Researcher: The target is a sigma-70 family RNA polymerase sigma factor from Flavobacteriaceae.

Target sequence: MVSKLKRSATISELLSLVVDKDDELAFSKLFKMLWQPLYVKAFNLLQSESIAEDVVQEIWVDFWNRRKTIKNENLEAYLFQAVTYKSYKELRDTKFTTSQLEVLEQIPAQEIEDNQIHYLEATKNRIDTVLDALPERCKEVFVLSRYHGMKNADISQELDISKRSVESYISRALKAIKENLVYFFVLIFFLK

Starting minibinder: DDEKKIEEIAIAAFFLLGQFLIRGDDDDDDDDEVIEALNQLIQILLKALEELEKNKEDNEENKKEKRFLKVMIKIAYEFYKIFAPPD

Structure prediction before any mutation:
Amino acid sequence: MVSKLKRSATISELLSLVVDKDDELAFSKLFKMLWQPLYVKAFNLLQSESIAEDVVQEIWVDFWNRRKTIKNENLEAYLFQAVTYKSYKELRDTKFTTSQLEVLEQIPAQEIEDNQIHYLEATKNRIDTVLDALPERCKEVFVLSRYHGMKNADISQELDISKRSVESYISRALKAIKENLVYFFVLIFFLK
Amino acid sequence: DDEKKIEEIAIAAFFLLGQFLIRGDDDDDDDDEVIEALNQLIQILLKALEELEKNKEDNEENKKEKRFLKVMIKIAYEFYKIFAPPD
């Protein structure tokens, strides 16, 4: 307990020097104190030394660049949250090999005579039905984001709405789709 | 017996993913967990497909199982692309 309180106070003092005085020595001390715990967290999620090192390095660069705008007084909590987020993003972006992508992209239409292939078509039709039930702007934002690959900032500019509104529309659409996924996964379970 | 184990793992992963999606937990922070669950499911199904192609003769029962796995993989991947942001 006492050593944890002394450590937290030291981190808070170093953070103040980094934020208020752009103190590079204080930054280096924070980096050295927190590198290993952040690396262990990233490695436990990623199971790759090089990717975990890259994630942790990127977080420290981002922290330095954003040091003046961070309102969180608990630097450790902020950095651990950032490690967790970046690690999940890395898992999402890099997990399919070229041969796996070939399997994932295969054309199912060549096998449409099998009643099992109709589940893919039913899934697409249900997603379309869910999207059609959303307010027009919500559907528009979702289509731009997921079907056309536009980033939130670009959608915000294109439609002249705030970035927070773009995020809210996407979240609403994903929630509606998520609530309708039960049908397909439950059917698959019972039919197998 | 490894083939039966792989199939059982795929079914269990599908069931767990279905339970997670049915529960409708706190959605704001959990999209990353849905994406990770879909990734893991796809990986399990791809491994099951690979094992079936390596360890089985080309008969009608195996061809039907391969098609079933491919459809399940495609459905899971369609949802993965929906939940994964374009970043």

Modeller: All structures and binding outcomes here are computed predictions, not assay measurements.

Researcher: Does I82L, in the binder's third helix, make it stick better?

Modeller: Yes, predicted binding improves. Like isoleucine, leucine nestles against target I127, F142 and I177, with a backbone hydrogen bond to R146, but it also reaches Y147. Its branch lies farther from the backbone, which may suit this hydrophobic pocket, though contacts also shift elsewhere. I82L enters the parent sequence, the best design so far.

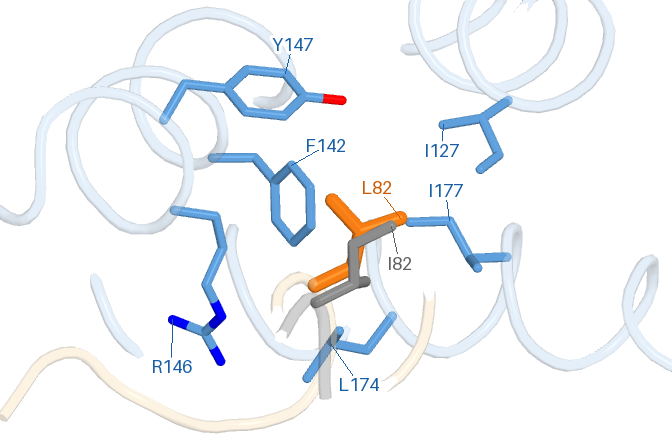
I82L among target I127, F142, Y147 and I177, with the old side chain gray, the new one orange and target residues blue, as in all close-ups. These views use one predicted model apiece and draw its polar contacts as dashes; the text follows the consensus of the predictions, so the two can differ.

Researcher: How does P86R, in the binder's tail, alter the interaction?

Modeller: The predicted interaction is diminished. Proline rests against target G149, whereas arginine finds no lasting partner, and binder A84 loses its backbone hydrogen bond to target R146. Proline's rigidity may hold the tail in place, and it stays.

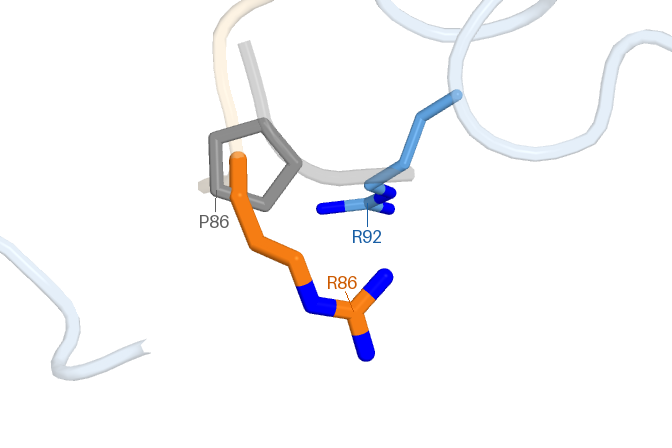
P86R near target R92, with the old binder overlaid on the new pose.

Researcher: Does R67S/F68K, in helix 3, show enhanced affinity over the parent sequence?

Modeller: Yes, computed affinity is enhanced. Serine trades arginine's salt bridge with target E113 for hydrogen bonds to that residue's backbone and to Q116. Lysine keeps phenylalanine's contact with target K192, hydrogen-bonds to its backbone and reaches L191. Hydrogen bonding may suit this largely polar patch, but the effects cannot be separated. Both substitutions carry forward.

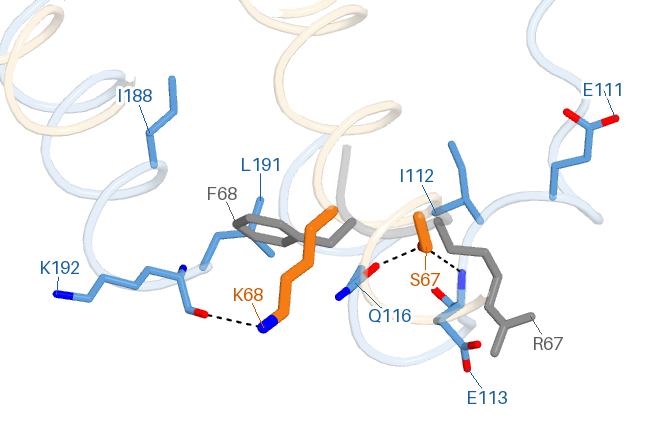
R67S/F68K beside target E113, Q116, L191 and K192.

Researcher: Is L21V/V34Y, in helices 1 and 2, a gain, a loss or neutral?

Modeller: Neutral, by prediction. Valine at 21 touches target V182, where leucine has no consistent partner. Tyrosine at 34 lies against target K178 just as valine does, so its larger ring finds nothing new. Neither is kept.

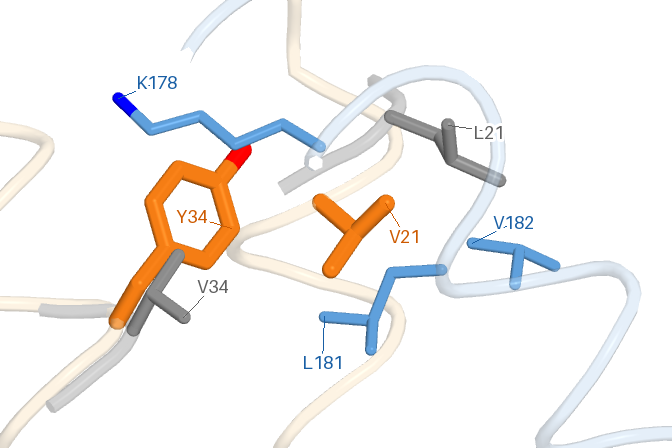
L21V/V34Y near target K178, L181 and V182, with the old binder overlaid on the new pose.

Researcher: Does E33V/A84E, in helix 2 and the tail, tighten binding?

Modeller: No, predicted binding stays roughly where it is. Binder E33 only grazes target Y88, and valine loses even that. Glutamate at 84 gives up the backbone hydrogen bond to target R146 and merely brushes it and K95, forming no salt bridge. The parent sequence stands.

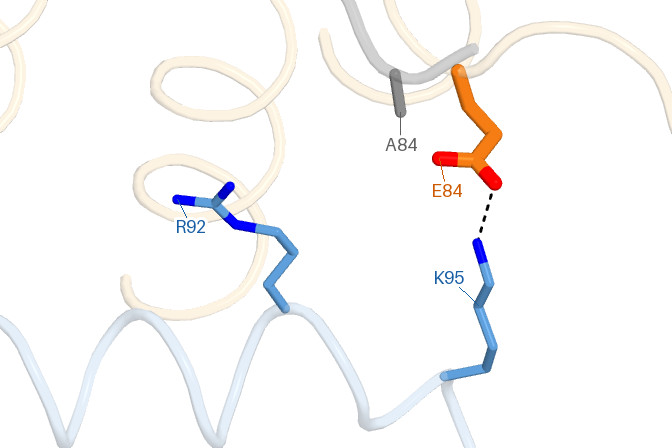
A84E near target R92 and K95.

Researcher: What does I22E, in helix 1, do to the interaction?

Modeller: It leaves the modelled interaction essentially unaltered. Neither side chain engages the target consistently, which probably explains why a charge is tolerated. Isoleucine stays.

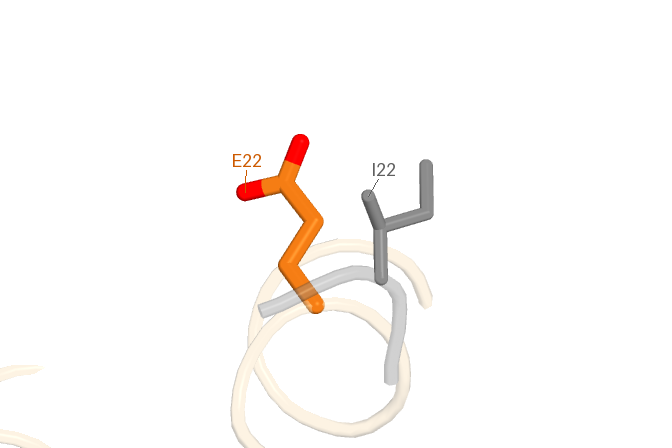
I22E, with the old binder overlaid on the new pose and no target residue close enough to draw.

Researcher: Does Q40Y/F83Q, in helices 2 and 3, raise affinity?

Modeller: No, predicted affinity is diminished. Tyrosine keeps glutamine's contact with target L45, reaches L91 and hydrogen-bonds to the backbone of N44 and L45. At 83, glutamine retains the backbone hydrogen bond to target R146 but loses the ring's contacts with L174, I177 and K178. That lost nonpolar packing is the likelier cause, although the substitutions come together. Both are dropped.

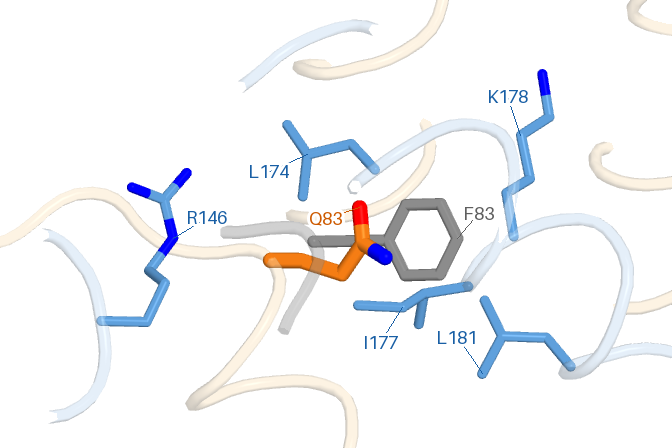
F83Q beside target R146, L174, I177 and K178.

Researcher: How would you label D31N/A84I, near the start of helix 2 and in the tail?

Modeller: Neutral in the predictions. Asparagine turns aspartate's salt bridge with target K178 into a hydrogen bond and touches L174. Isoleucine keeps the backbone hydrogen bond to target R146 and adds contact with R92, while binder F83 loses its own bond to R146. These exchanges may cancel, and neither substitution is retained.

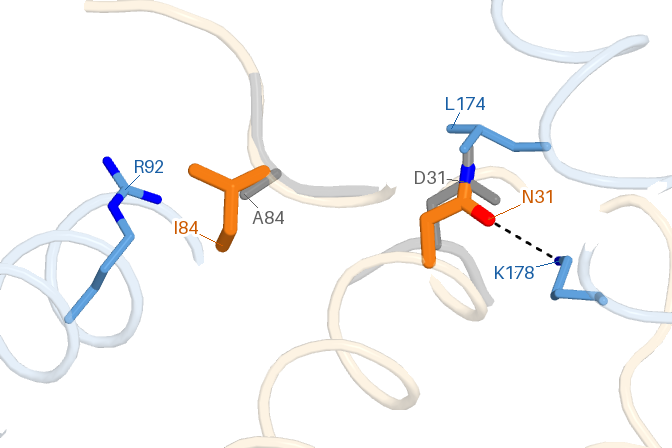
D31N/A84I with target R92, L174 and K178.

Researcher: Does S67Y/F83Q, both in helix 3, help the binder hold on?

Modeller: No, predicted binding becomes far worse. Tyrosine leans on target E111 but forfeits serine's hydrogen bonds to E113 and Q116. Glutamine again loses target L174, I177 and K178. Both variants containing F83Q fare poorly, which casts suspicion on it, and the steeper fall here may reflect disruption at both ends of the helix. S67 and F83 remain.

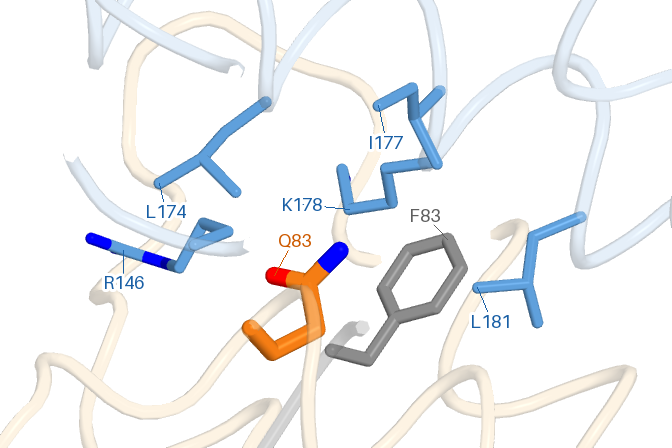
F83Q with target L174, I177, K178 and L181.

Researcher: How does D31H/A37S, in helix 2, affect the interaction?

Modeller: The computed interaction is about the same. Histidine touches target L174 in place of the salt bridge to K178, and serine lacks alanine's backbone hydrogen bond to target Y88. Two variants now lose that salt bridge without evident cost, so it seems dispensable. The parent sequence is unchanged.

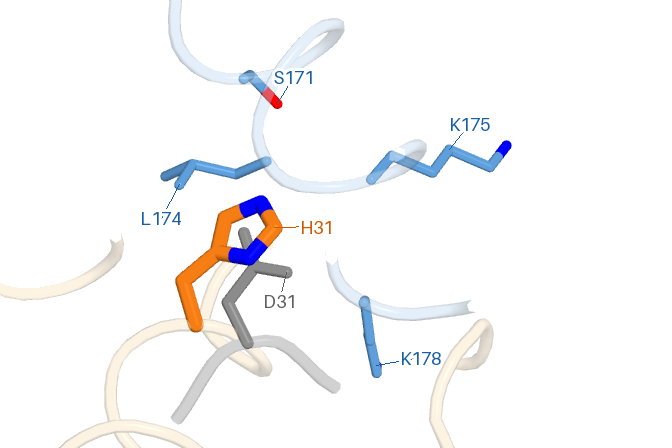
D31H near target S171, L174, K175 and K178.

Researcher: Is affinity enhanced by K68A?

Modeller: No, predicted affinity is comparable. Alanine loses lysine's contacts with target L191 and K192 and makes a backbone hydrogen bond to Q116. The earlier R67S/F68K gain may therefore owe more to serine, or to removing the old side chains, than to lysine itself. K68 stays.

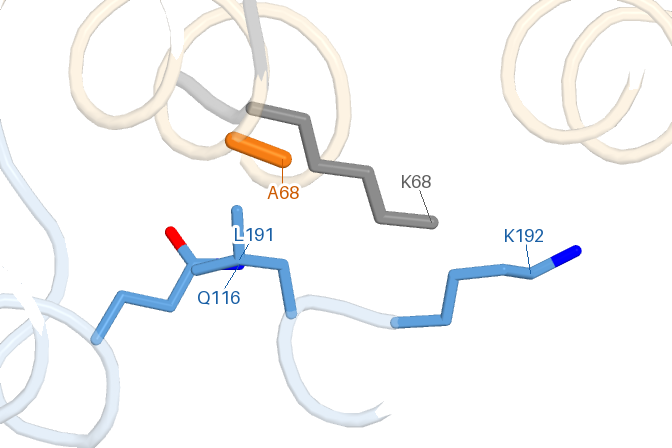
K68A near target Q116, L191 and K192.

Researcher: Gain, loss or neutral for E36A/F79L, in helices 2 and 3?

Modeller: A predicted gain. Alanine preserves glutamate's contact with target Y88. Leucine keeps target L181 and F184 but gives up phenylalanine's reach to T123, I127 and I177. Smaller side chains might let the helices settle more comfortably, but the contacts do not explain the improvement or assign the credit. Both join the parent sequence.

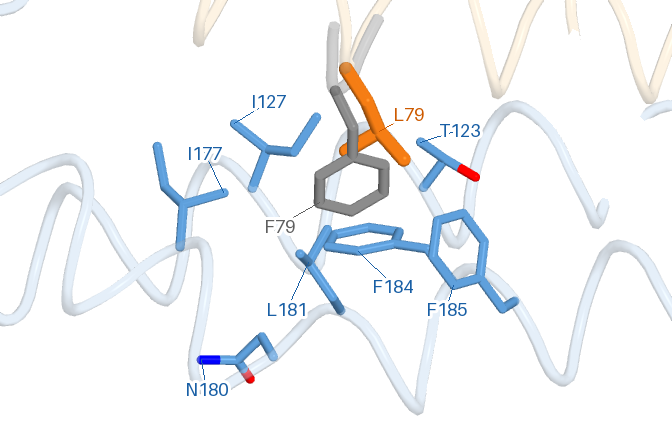
F79L among target T123, I127, I177, L181 and F184.

Researcher: Does L16V/I75H, in helices 1 and 3, make the binder stick better?

Modeller: No, modelled binding gets worse. Neither residue at 16 engages the target consistently. Histidine keeps isoleucine's contacts with target T123 and I188, reaches F184, and hydrogen-bonds to T123 and the F184 backbone. Burying a polar ring in these mostly hydrophobic surroundings may cost more than those bonds repay, or valine may destabilize helix 1. Both are discarded.

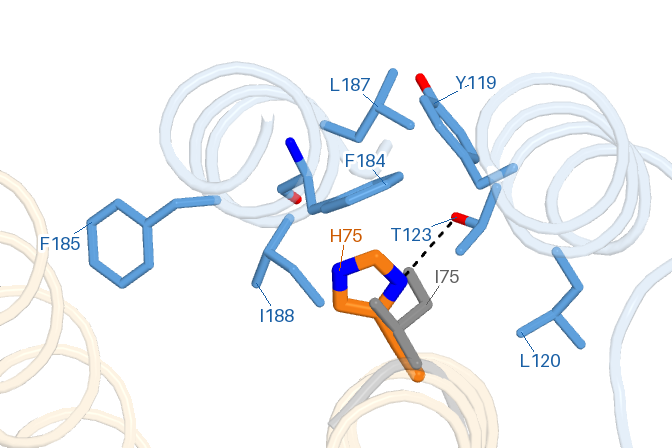
I75H among target Y119, T123, F184 and I188.

Researcher: How does G18A/A37F, in helices 1 and 2, change the interaction?

Modeller: The predicted interaction is greatly enhanced. At 37, alanine has no lasting partner in the parent sequence, while phenylalanine meets target F185, ring against ring. Position 18 stays out of contact, but alanine favors a helix more than glycine does. Along helix 1, binder A10, A13 and L17 gain contacts with target F189, F185 and L181, respectively. Added packing and a steadier helix could both contribute, and both substitutions are kept.

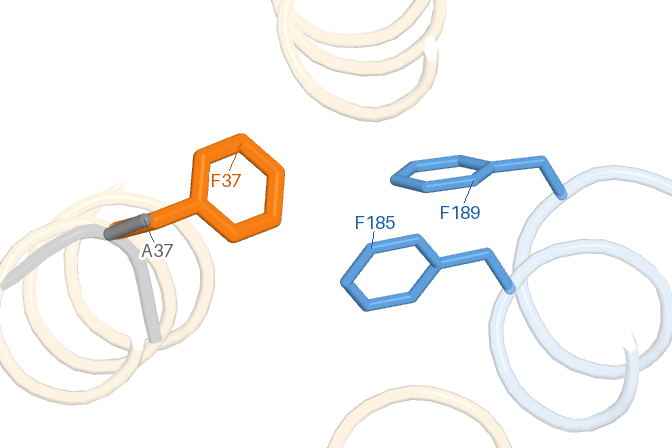
A37F beside target F185 and F189.

Researcher: Does Q19E/M72L, in helices 1 and 3, improve affinity?

Modeller: No, expected affinity is greatly diminished. Glutamine has no regular partner and glutamate only skims target K41, while leucine meets target I188 and L191 just as methionine does. These local contacts do not explain the drop. However, binder A13 loses target F185 and F189, and binder L17 loses target V182, suggesting that helix 1 shifts. Either substitution could be responsible, and neither is adopted.

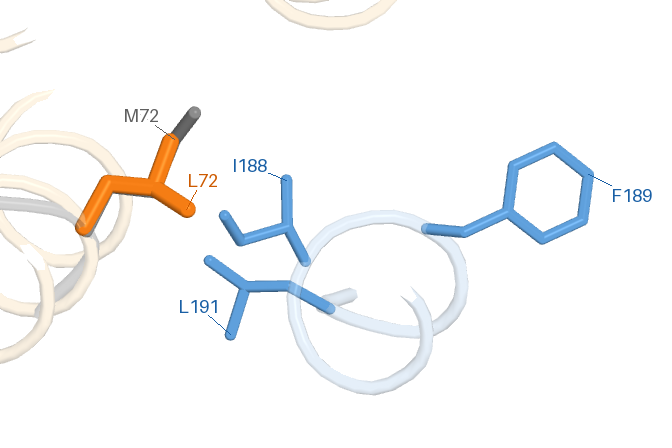
M72L beside target I188, F189 and L191.

Researcher: How would you classify F20E, in helix 1?

Modeller: A predicted loss. Phenylalanine only brushes target L181, and glutamate only brushes K178, without a salt bridge. Elsewhere, binder A13, D31 and K74 lose interactions with target F189, L174 and the I107 backbone, respectively. The ring may support the binder's own packing in a way a charged side chain cannot. F20 stays.

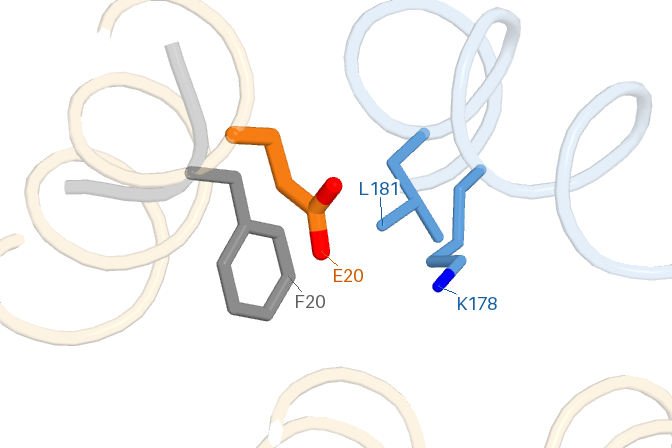
F20E near target K178 and L181.

Researcher: Which design is best overall?

Modeller: The one carrying G18A/E36A/A37F/R67S/F68K/F79L/I82L. It is predicted to bind far better than the starting design, with a confidently modelled interface.

Final sequence: DDEKKIEEIAIAAFFLLAQFLIRGDDDDDDDDEVIAFLNQLIQILLKALEELEKNKEDNEENKKEKSKLKVMIKIAYELYKLFAPPD

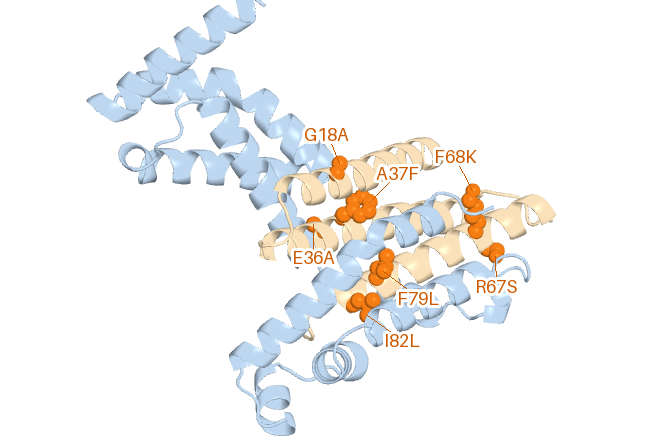
The final complex, with the target pale blue, the binder pale orange and side chains that differ from the start as orange spheres.

Researcher: What does this target want from a binder?

Modeller: The predictions favor broad hydrophobic coverage of the target helix running from L174 to F189. Binder A13, F14, L17 and the aromatic F37 gather around target F185, with alanine at 18 behind them. Helix 3 supplies M72, I75, L79 and F83, plus L82 for the pocket formed by target I127, F142, Y147 and I177. Binder I42, L46 and Y80 cover the patch around target F96 and L104, though no trial varies them.

At the edges, they favor a small hydrogen-bonding residue at binder position 67, a small one at 36 and proline at 86. Positions 22, 31, 68 and 84 appear tolerant. They argue against glutamate at 20 and arginine at 86 and, from paired substitutions only, against polar residues at 75 or 83, tyrosine at 67 and the Q19E/M72L combination. Extra hydrogen bonds appear to be a poor trade for well-fitted nonpolar side chains in this interface's core.